# Reading an antibody interface on ribosomal protein eS24

The starting design was an antibody Fv whose heavy chain (HC) and light chain (LC) lay across the strands and adjoining loops of archaeal small ribosomal subunit protein eS24.

Target: MNVDIISEEENPMLHRTDIRFETVHDEATPSRLSVRDSLAAKLDKASEEVVVHELNTKFGMRKTIGYAKVYDSAGDALDVEQDHMLERNKIGDDDA

Starting design: VH: EVKLHQSGAELVNPGASVKISCKAPGYSSTSSDREWVKQRPGHGLEWIGEIYLELGNTNYNEKFKDKATFTADTSSNTAYMQLSSLTSDDSAVYYCAKVFMVYWGQGTTVTVSS VL: DIELTQSPSSMYASLGERVTITCKASQDIGKFFNWFQQKPGKSPKTLIYHASWLKDGVPSRFSGSGSGQDYSLIISSLEFEDMGIYYCLQQFNPPLTFGGGTKLELK

Modelled complex:
Amino acid sequence: MNVDIISEEENPMLHRTDIRFETVHDEATPSRLSVRDSLAAKLDKASEEVVVHELNTKFGMRKTIGYAKVYDSAGDALDVEQDHMLERNKIGDDDA
Amino acid sequence: EVKLHQSGAELVNPGASVKISCKAPGYSSTSSDREWVKQRPGHGLEWIGEIYLELGNTNYNEKFKDKATFTADTSSNTAYMQLSSLTSDDSAVYYCAKVFMVYWGQGTTVTVSS
Amino acid sequence: DIELTQSPSSMYASLGERVTITCKASQDIGKFFNWFQQKPGKSPKTLIYHASWLKDGVPSRFSGSGSGQDYSLIISSLEFEDMGIYYCLQQFNPPLTFGGGTKLELK
């Protein structure tokens, strides 16, 4: 999976950067967690610091356009994100 | 901001071929797409097709399937389009684009002399 | 092929005026839809991608809206630099297709 960052918008008050991106993938529509992990690796972040909000795959195509919020720390994500969004991204479930 | 750099203008004879390059900066993803678009007065904008550089997959508009051939050099982040058997109908400005057509090259003018 | 019907084909507007350009797709295209501007002799400049996402560096007077088949580009207060031709683009299904353009000129 390959990730291209389209925009980065800093939000210092919320300790995060808002990211719009494209991902190109070989086969199936990528899972939310696989996109989160690939985006985290590209940005040199921990997976728990990346919250994927939107993923829209072109019908029958190998491209997905997405929107994510990248926090300074997992704690910052826990302070800001709604519970259902944390659950979809598996943030805070197992460790604390 | 991603800047796509295309090769320079071409003046060519009918029946010849031309090869246009489209280079993205090294900090851009090398496995992303390159889209190719033709623009000429009175005919609007036409999508020629696309190539996924690292995957090597191509997708051609049926109208251009026998006219255009896409190749790429992933090490230089450069896509190529070859146009064959040129006629006056092939005189146009050709653009490359990438990343959901968000980033566009500067265009390459091809003029087929009569 | 998915057809994009862009309206109007040309228009005159005054500085400070609110301008609306529309584009109708022949089917639902799931917001896989861009707006771009082109000035004479220049390459296309993306304004809006994914129906409503403003590209970095584009003035906030530009906005996009729509879903399904119906999409709009809005310039809230026209400035002199906004003269040019505006195009819509769908990328839901190949072949990718473009609207016919809207030429925007000062009154």
């Amino acid at each position: 999976m390959n990730v291209d960052i389209i925009s980065e918008e800093e939000n210092p008050m919320l300790h995060r950067t808002d990211i719009r991106f494209e991902t190109v993938h070989d086969e199936a529509t990528p899972s939310r967690l696989s996109v989160r992990d690939s985006l985290a690796a590209k940005l040199d972040k921990a997976s728990e610091e990346v919250v994927v909000h939107e993923l829209n795959t072109k019908f029958g195509m190998r491209k997905t356009i997405g929107y994510a919020k990248v926090y300074d720390s997992a704690g910052d994500a826990l302070d800001v994100e709604q519970d259902h969004m944390l659950e979809r991204n598996k943030i805070g479930d197992d460790d604390a | 901001e991603v800047k796509l750099h295309q090769s320079g203008a071409e003046l060519v004879n009918p029946g010849a071929s031309v090869k246009i390059s489209c280079k993205a900066p090294g900090y851009s993803s090398t496995s992303s797409d390159r889209e190719w678009v033709k623009q000429r007065p009175g005919h609007g904008l036409e999508w020629i097709g696309e190539i996924y550089l690292e995957l090597g997959n191509t997708n051609y508009n049926e109208k251009f399937k026998d006219k255009a051939t896409f190749t790429a050099d992933t090490s230089s982040n450069t896509a190529y389009m070859q146009l064959s058997s040129l006629t006056s109908d092939d005189s146009a400005v050709y653009y490359c684009a990438k990343v959901f057509m968000v980033y566009w090259g500067q265009g390459t003018t091809v003029t087929v002399s009569s | 092929d998915i057809e994009l019907t862009q309206s109007p084909s040309s228009m005159y507007a005054s500085l400070g005026e609110r301008v609306t350009i529309t584009c109708k797709a022949s089917q639902d295209i799931g917001k896989f839809f861009n707006w771009f501007q082109q000035k004479p002799g220049k390459s296309p400049k993306t304004l809006i991608y994914h129906a409503s996402w403003l590209k970095d560096g584009v003035p906030s007077r530009f906005s996009g809206s729509g879903s399904g088949q119906d999409y709009s580009l809005i310039i809230s207060s026209l400035e002199f630099e906004d003269m040019g031709i505006y195009y819509c683009l769908q990328q839901f299904n190949p072949p990718l297709t473009f609207g016919g353009g809207t030429k925007l000129e000062l009154k």

With each chain numbered sequentially, HC Phe100 sat centrally, against target Glu22, Lys58, Lys63, Thr64 and Ile65. HC Asp33 and Glu35 formed salt bridges with target Lys63, while LC Tyr49 and Trp53 covered target Arg20 and Ile65.

All structures and binding changes here were computed, not measured in the lab. A script chose the replacements, building each candidate from the best design so far, called the reference.

## The target's first strand and its neighbors

On a first look, HC S31L, S32E and V99I seemed to hurt predicted binding badly. The model could not place this candidate reliably. In CDR-H1, Ser31 had hydrogen-bonded to target Asn2, which leucine's side chain cannot do, and Ser32 had lain near target Asp4 and Glu22, which might repel a glutamate. Isoleucine also added bulk where CDR-H3 Val99 already met the target.

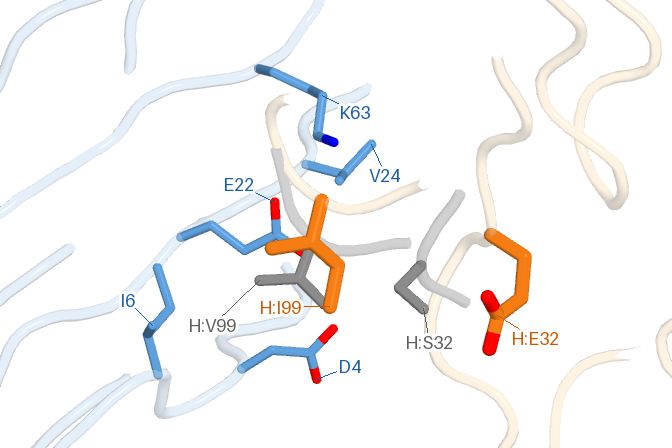
HC V99I and S32E near target Asp4, Ile6, Glu22, Val24 and Lys63, with old side chains gray, new ones orange and target residues blue. These views use one predicted model apiece and draw its polar contacts as dashes; some don't hold up in repeat predictions, and the text doesn't count them.

For HC Y103V with LC Y49N, the predicted change in binding was a large decrease. Again no dependable arrangement emerged. Tyr103 in CDR-H3 had hydrogen-bonded to the backbone of target Ile6, and framework Tyr49 had covered target Ile6, Arg20 and Ile65. The shorter replacements probably could not reach as far.

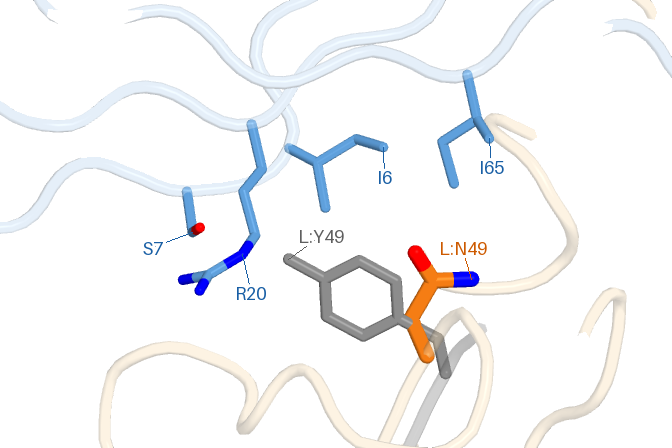
LC Y49N beside target Ile6, Ser7, Arg20 and Ile65.

With HC Y52L, HC V99A and LC F92G, the reference was outperformed in predicted binding. Leu52 in CDR-H2 kept tyrosine's contacts with target Val24 and Lys63, Ala99 withdrew from target Asp4 and Ile6, and Gly92 in CDR-L3 replaced a ring that had only grazed the target. HC Glu50 gained a salt bridge to target Lys63, so the smaller residues together may have let the loops settle better. All three were carried forward.

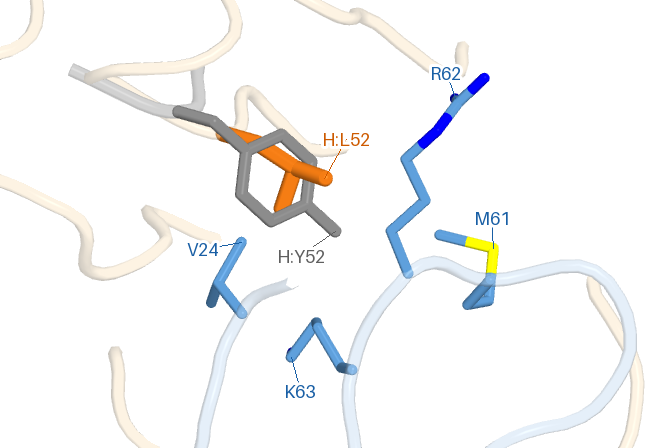
HC Y52L among target Val24, Met61, Arg62 and Lys63.

## The heavy chain around target Val24

HC S32L appeared to help modelled binding. Serine had only brushed the surface, whereas leucine lay against target Asn2, Val3, Asp4, Glu22, Thr23 and Val24. This lone replacement suggested room for a medium-sized hydrophobic group across these strands, where even charged residues offer carbon stems to lean on. Leu32 joined the reference.

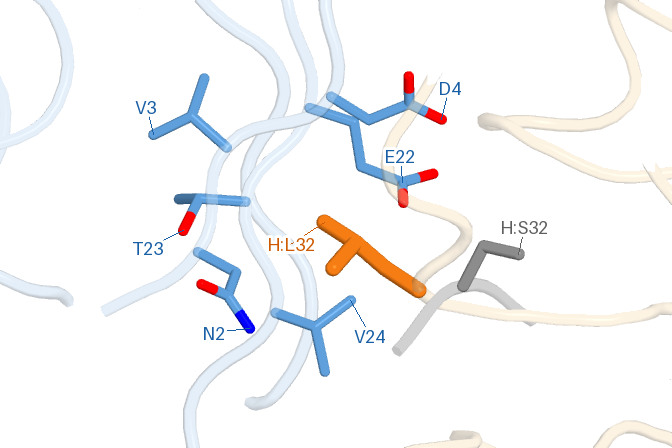
HC S32L against target Asn2, Val3, Asp4, Glu22, Thr23 and Val24.

HC E54S brought essentially no change in predicted binding. Glutamate at this CDR-H2 position had skimmed target Asn2, and serine skimmed Asn2 and Val24. Neither seemed to contribute much, and Glu54 stayed.

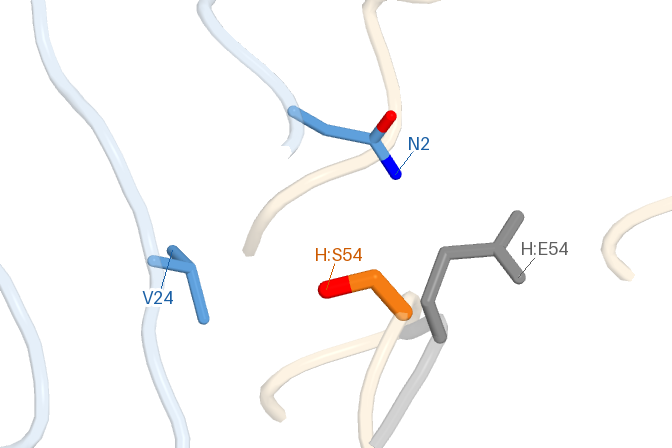
HC E54S near target Asn2 and Val24.

Against HC L32Y, the reference remained the better predicted binder. Tyrosine kept target Asn2 and Val24 but lost leucine's contacts with Val3, Asp4, Glu22 and Thr23. Its long, rigid ring apparently fitted this spot less well.

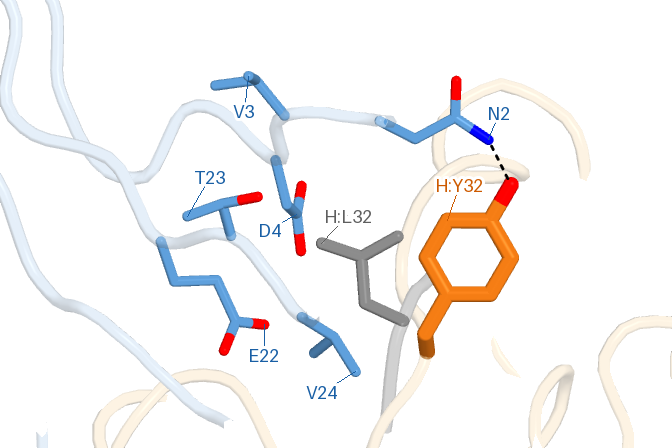
HC L32Y beside target Asn2, Val3, Asp4, Glu22, Thr23 and Val24.

## The loops around target Lys58 and Lys63

HC L52Q with LC H50L and G92H looked harmful to predicted binding. Polar Gln52 kept target Val24 but let go of Arg62 and Lys63. In CDR-L2, Leu50 lost histidine's hydrogen bond to target Asn56, while His92 made only glancing contact with target Met61. Either loss could have mattered.

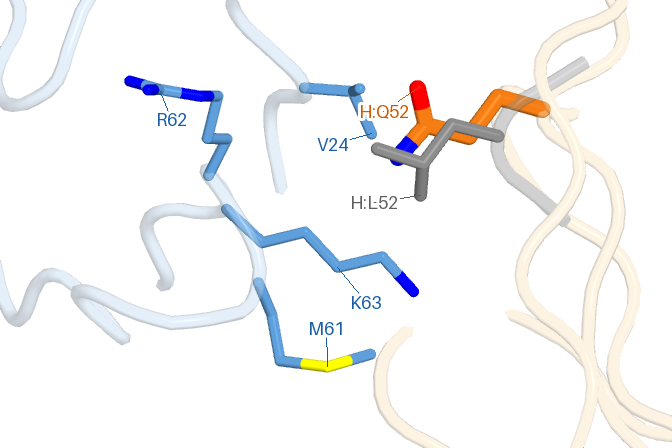
HC L52Q among target Val24, Met61, Arg62 and Lys63.

For HC N57I, HC A99V and LC G92F, computed binding decreased. Yet each gained contact: Ile57 in CDR-H2 with target Arg62, Val99 with target Asp4 and Glu22, and Phe92 with target Phe59, including a backbone hydrogen bond. Meanwhile HC Asp33 and Leu52 stopped nestling against target Lys63. Extra bulk may have cost a better fit elsewhere.

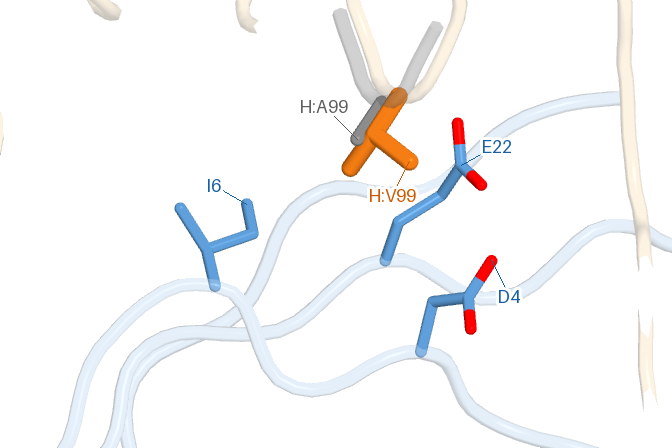
HC A99V facing target Asp4, Ile6 and Glu22.

The combination of HC E35K, HC A99N and LC Y49D left the reference far ahead in predicted binding. No reliable complex was found. Lys35 put a positive charge where glutamate had paired with target Lys63, while Asn99 and Asp49 brought polar groups to positions that had touched hydrophobic target Ile6. Any of these could have contributed.

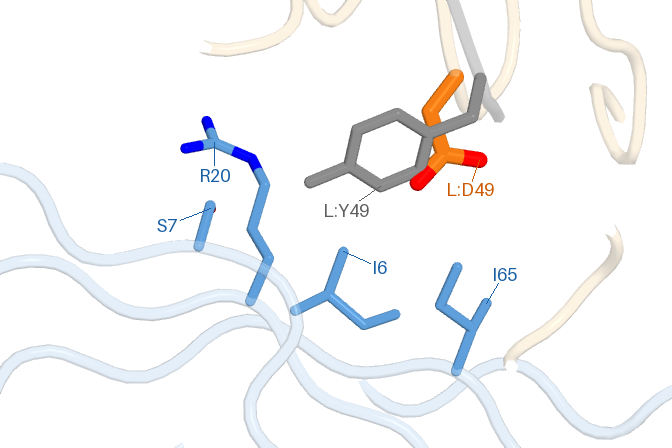
LC Y49D, laid onto the earlier design's pose, near target Ile6, Ser7, Arg20 and Ile65.

LC F32N with L96D seemed to improve predicted binding. In CDR-L1, Asn32 traded phenylalanine's contacts with target Asn56, Thr57 and Lys58 for a hydrogen bond to Asn56. In CDR-L3, Asp96 formed a salt bridge with target Lys58, which leucine had scarcely reached. HC Glu35 and Glu50 engaged that lysine too, suggesting that an acidic cluster suited it. Both replacements entered the reference.

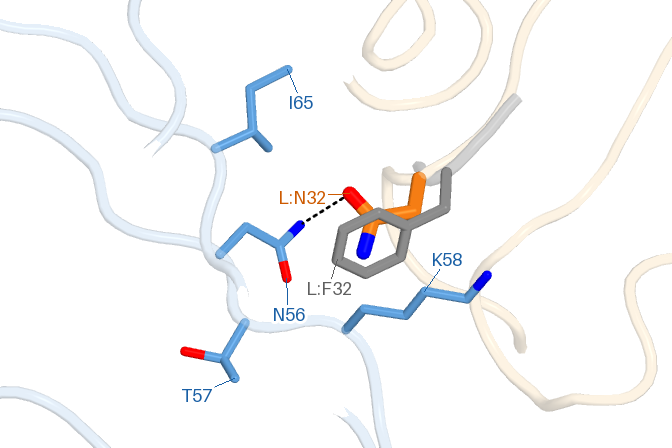
LC F32N beside target Asn56, Thr57, Lys58 and Ile65.

With HC N59G, HC F100T and LC D96N, predicted binding fell steeply. Gly59 in CDR-H2 gave up target Met61, and small Thr100 lost the ring's contacts with target Lys63 and Thr64. Neutral Asn96 could not form the salt bridge to target Lys58, and HC Glu35 lost its own. The center of the interface seemed weakened in both shape and charge.

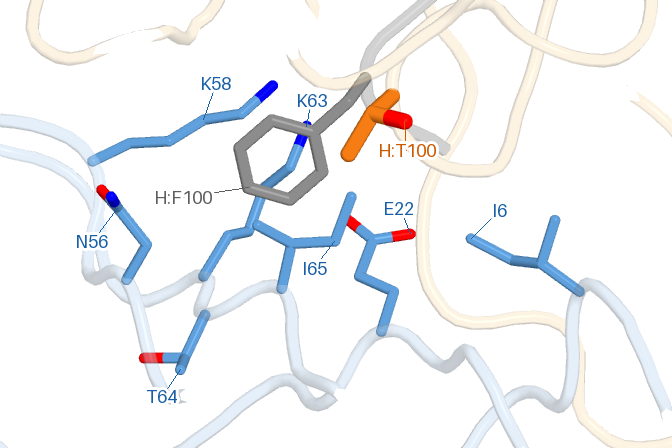
HC F100T among target Ile6, Glu22, Asn56, Lys58, Lys63, Thr64 and Ile65.

Given HC E35W and E50F, the reference was much the better modelled binder. Both glutamates had formed salt bridges with target Lys58 and Lys63. The rings touched target Met61, and Trp35 also met Lys63, but hydrophobic contact was apparently a poor substitute for balancing those charges.

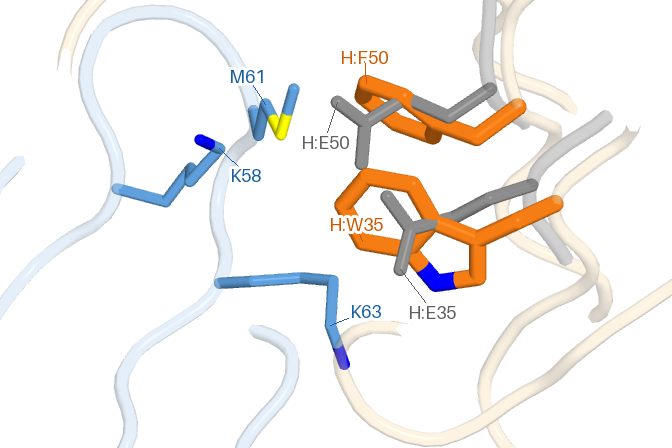
HC E50F and E35W near target Lys58, Met61 and Lys63.

## The flanks, near target Val24 and Ile65

HC L55G with LC Y49V appeared to weaken predicted binding. Leu55 in CDR-H2 had rested on target Val24 and Arg62, whereas glycine made no lasting contact. Val49 only brushed target Ile65, leaving Ile6 and Arg20 behind. Shortening these side chains probably uncovered useful surface on both flanks.

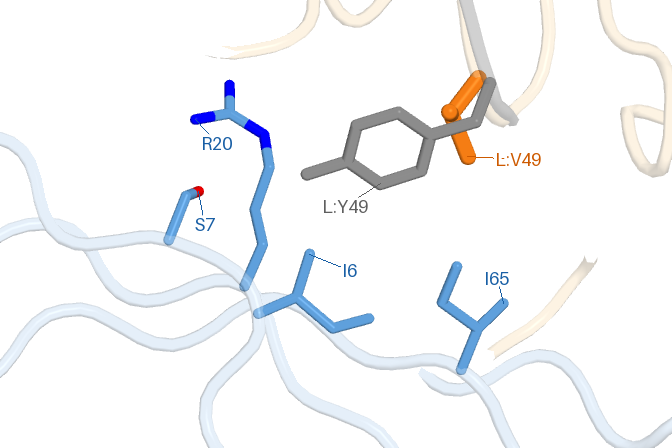
LC Y49V near target Ile6, Ser7, Arg20 and Ile65.

For HC L32M, computed binding was about unchanged. Methionine met the same target residues as leucine, from Asn2 to Asp4 and Glu22 to Val24, consistent with a preference for a medium-sized, nonaromatic hydrophobic side chain. The reference kept Leu32.

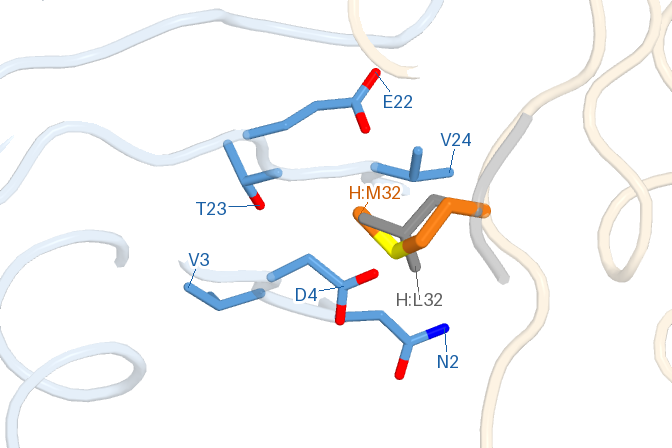
HC L32M against target Asn2, Val3, Asp4, Glu22, Thr23 and Val24.

A candidate with HC Y103F and LC Y49L trailed the reference in predicted binding. Phe103 touched target Ile6 but, lacking a hydroxyl, lost the hydrogen bond to its backbone. Leu49, like valine before it, just grazed target Ile65, hinting that hydrophobicity could not replace a ring's reach.

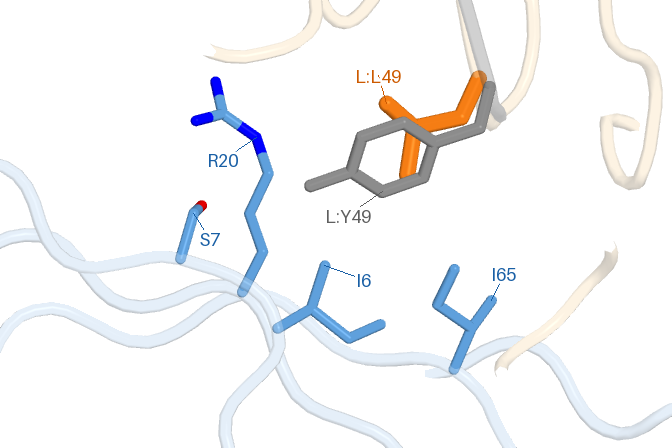
LC Y49L near target Ile6, Ser7, Arg20 and Ile65.

## The center and the light-chain rim

HC F100Q with LC G92I looked very damaging to modelled binding. Of phenylalanine's partners, glutamine retained only target Ile65, and HC Glu35 again lost its salt bridge to target Lys58. Ile92 gained a backbone hydrogen bond to target Phe59, which apparently could not compensate.

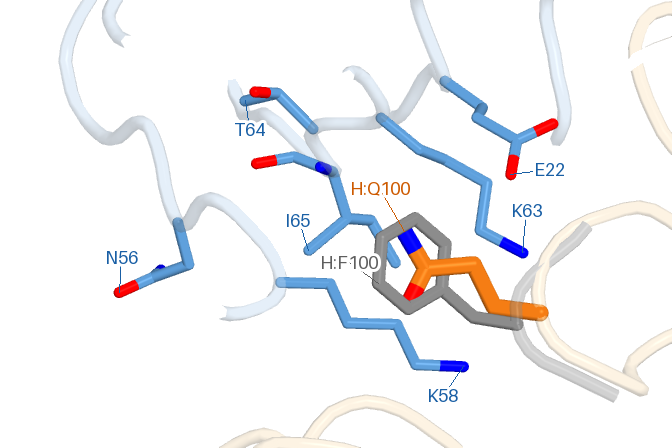
HC F100Q among target Glu22, Asn56, Lys58, Lys63, Thr64 and Ile65.

For HC E50R, HC L52M and LC W53V, the prediction was a large decrease in binding. The model settled on no trustworthy placement. Arg50 reversed a charge that had paired with target Lys58 and Lys63, and Met52 altered a neighboring hydrophobic contact. Val53 removed the CDR-L2 ring spanning target Arg20, Ile65, Gly66 and Tyr67. Their separate effects remained unknown.

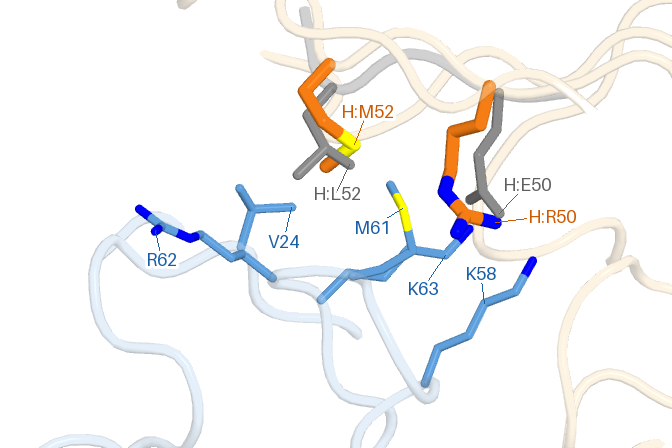
HC L52M and E50R, laid onto the earlier design's pose, near target Val24, Lys58, Met61, Arg62 and Lys63.

With LC Y49F, P94I and D96T, the reference stayed the stronger predicted binder. Phe49 preserved tyrosine's contacts, and Ile94 in CDR-L3 shifted from target Phe59 to Gly60 and Met61. Thr96 lost the salt bridge to target Lys58, as did HC Glu50, making charge pairing a plausible, though unproven, explanation.

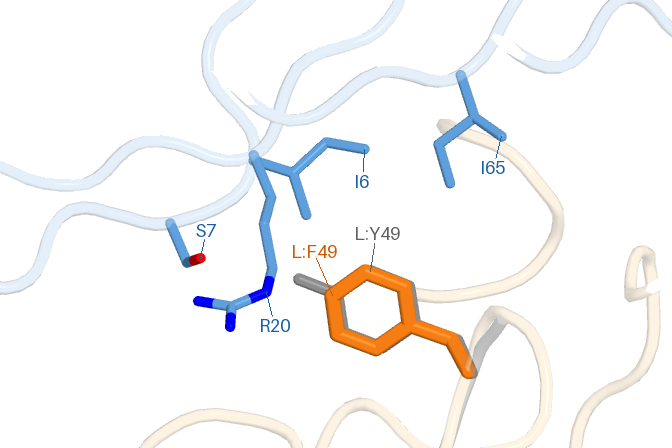
LC Y49F beside target Ile6, Ser7, Arg20 and Ile65.

## The whole interface

The best design carried HC S32L, Y52L and V99A with LC F32N, F92G and L96D. It was predicted to bind far better than the start, with a confidently modelled interface.

Final design: VH: EVKLHQSGAELVNPGASVKISCKAPGYSSTSLDREWVKQRPGHGLEWIGEILLELGNTNYNEKFKDKATFTADTSSNTAYMQLSSLTSDDSAVYYCAKAFMVYWGQGTTVTVSS VL: DIELTQSPSSMYASLGERVTITCKASQDIGKNFNWFQQKPGKSPKTLIYHASWLKDGVPSRFSGSGSGQDYSLIISSLEFEDMGIYYCLQQGNPPDTFGGGTKLELK

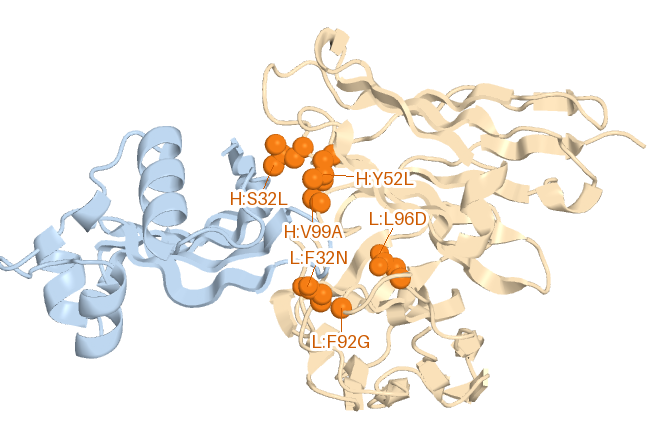
The final complex, with the target pale blue, the binder pale orange and side chains that differ from the start as orange spheres.

The predictions favored acidic residues at HC 35, HC 50 and LC 96 around target Lys58 and Lys63, with phenylalanine at HC 100 alongside. The clearest single-position preference was leucine or methionine at HC 32, rather than serine or tyrosine.

Other preferences rested on combined replacements. They pointed to rings at LC 49 and 53 over target Arg20 and Ile65, tyrosine at HC 103 for the target Ile6 backbone, and hydrogen-bonding side chains at LC 32 and 50 for target Asn56. Leucines at HC 52 and 55 suited target Val24, with small residues at HC 99 and LC 92. The predictions argued against neutralizing or reversing the acidic cluster, trading those rings for shorter side chains, and adding bulk merely to gain contacts.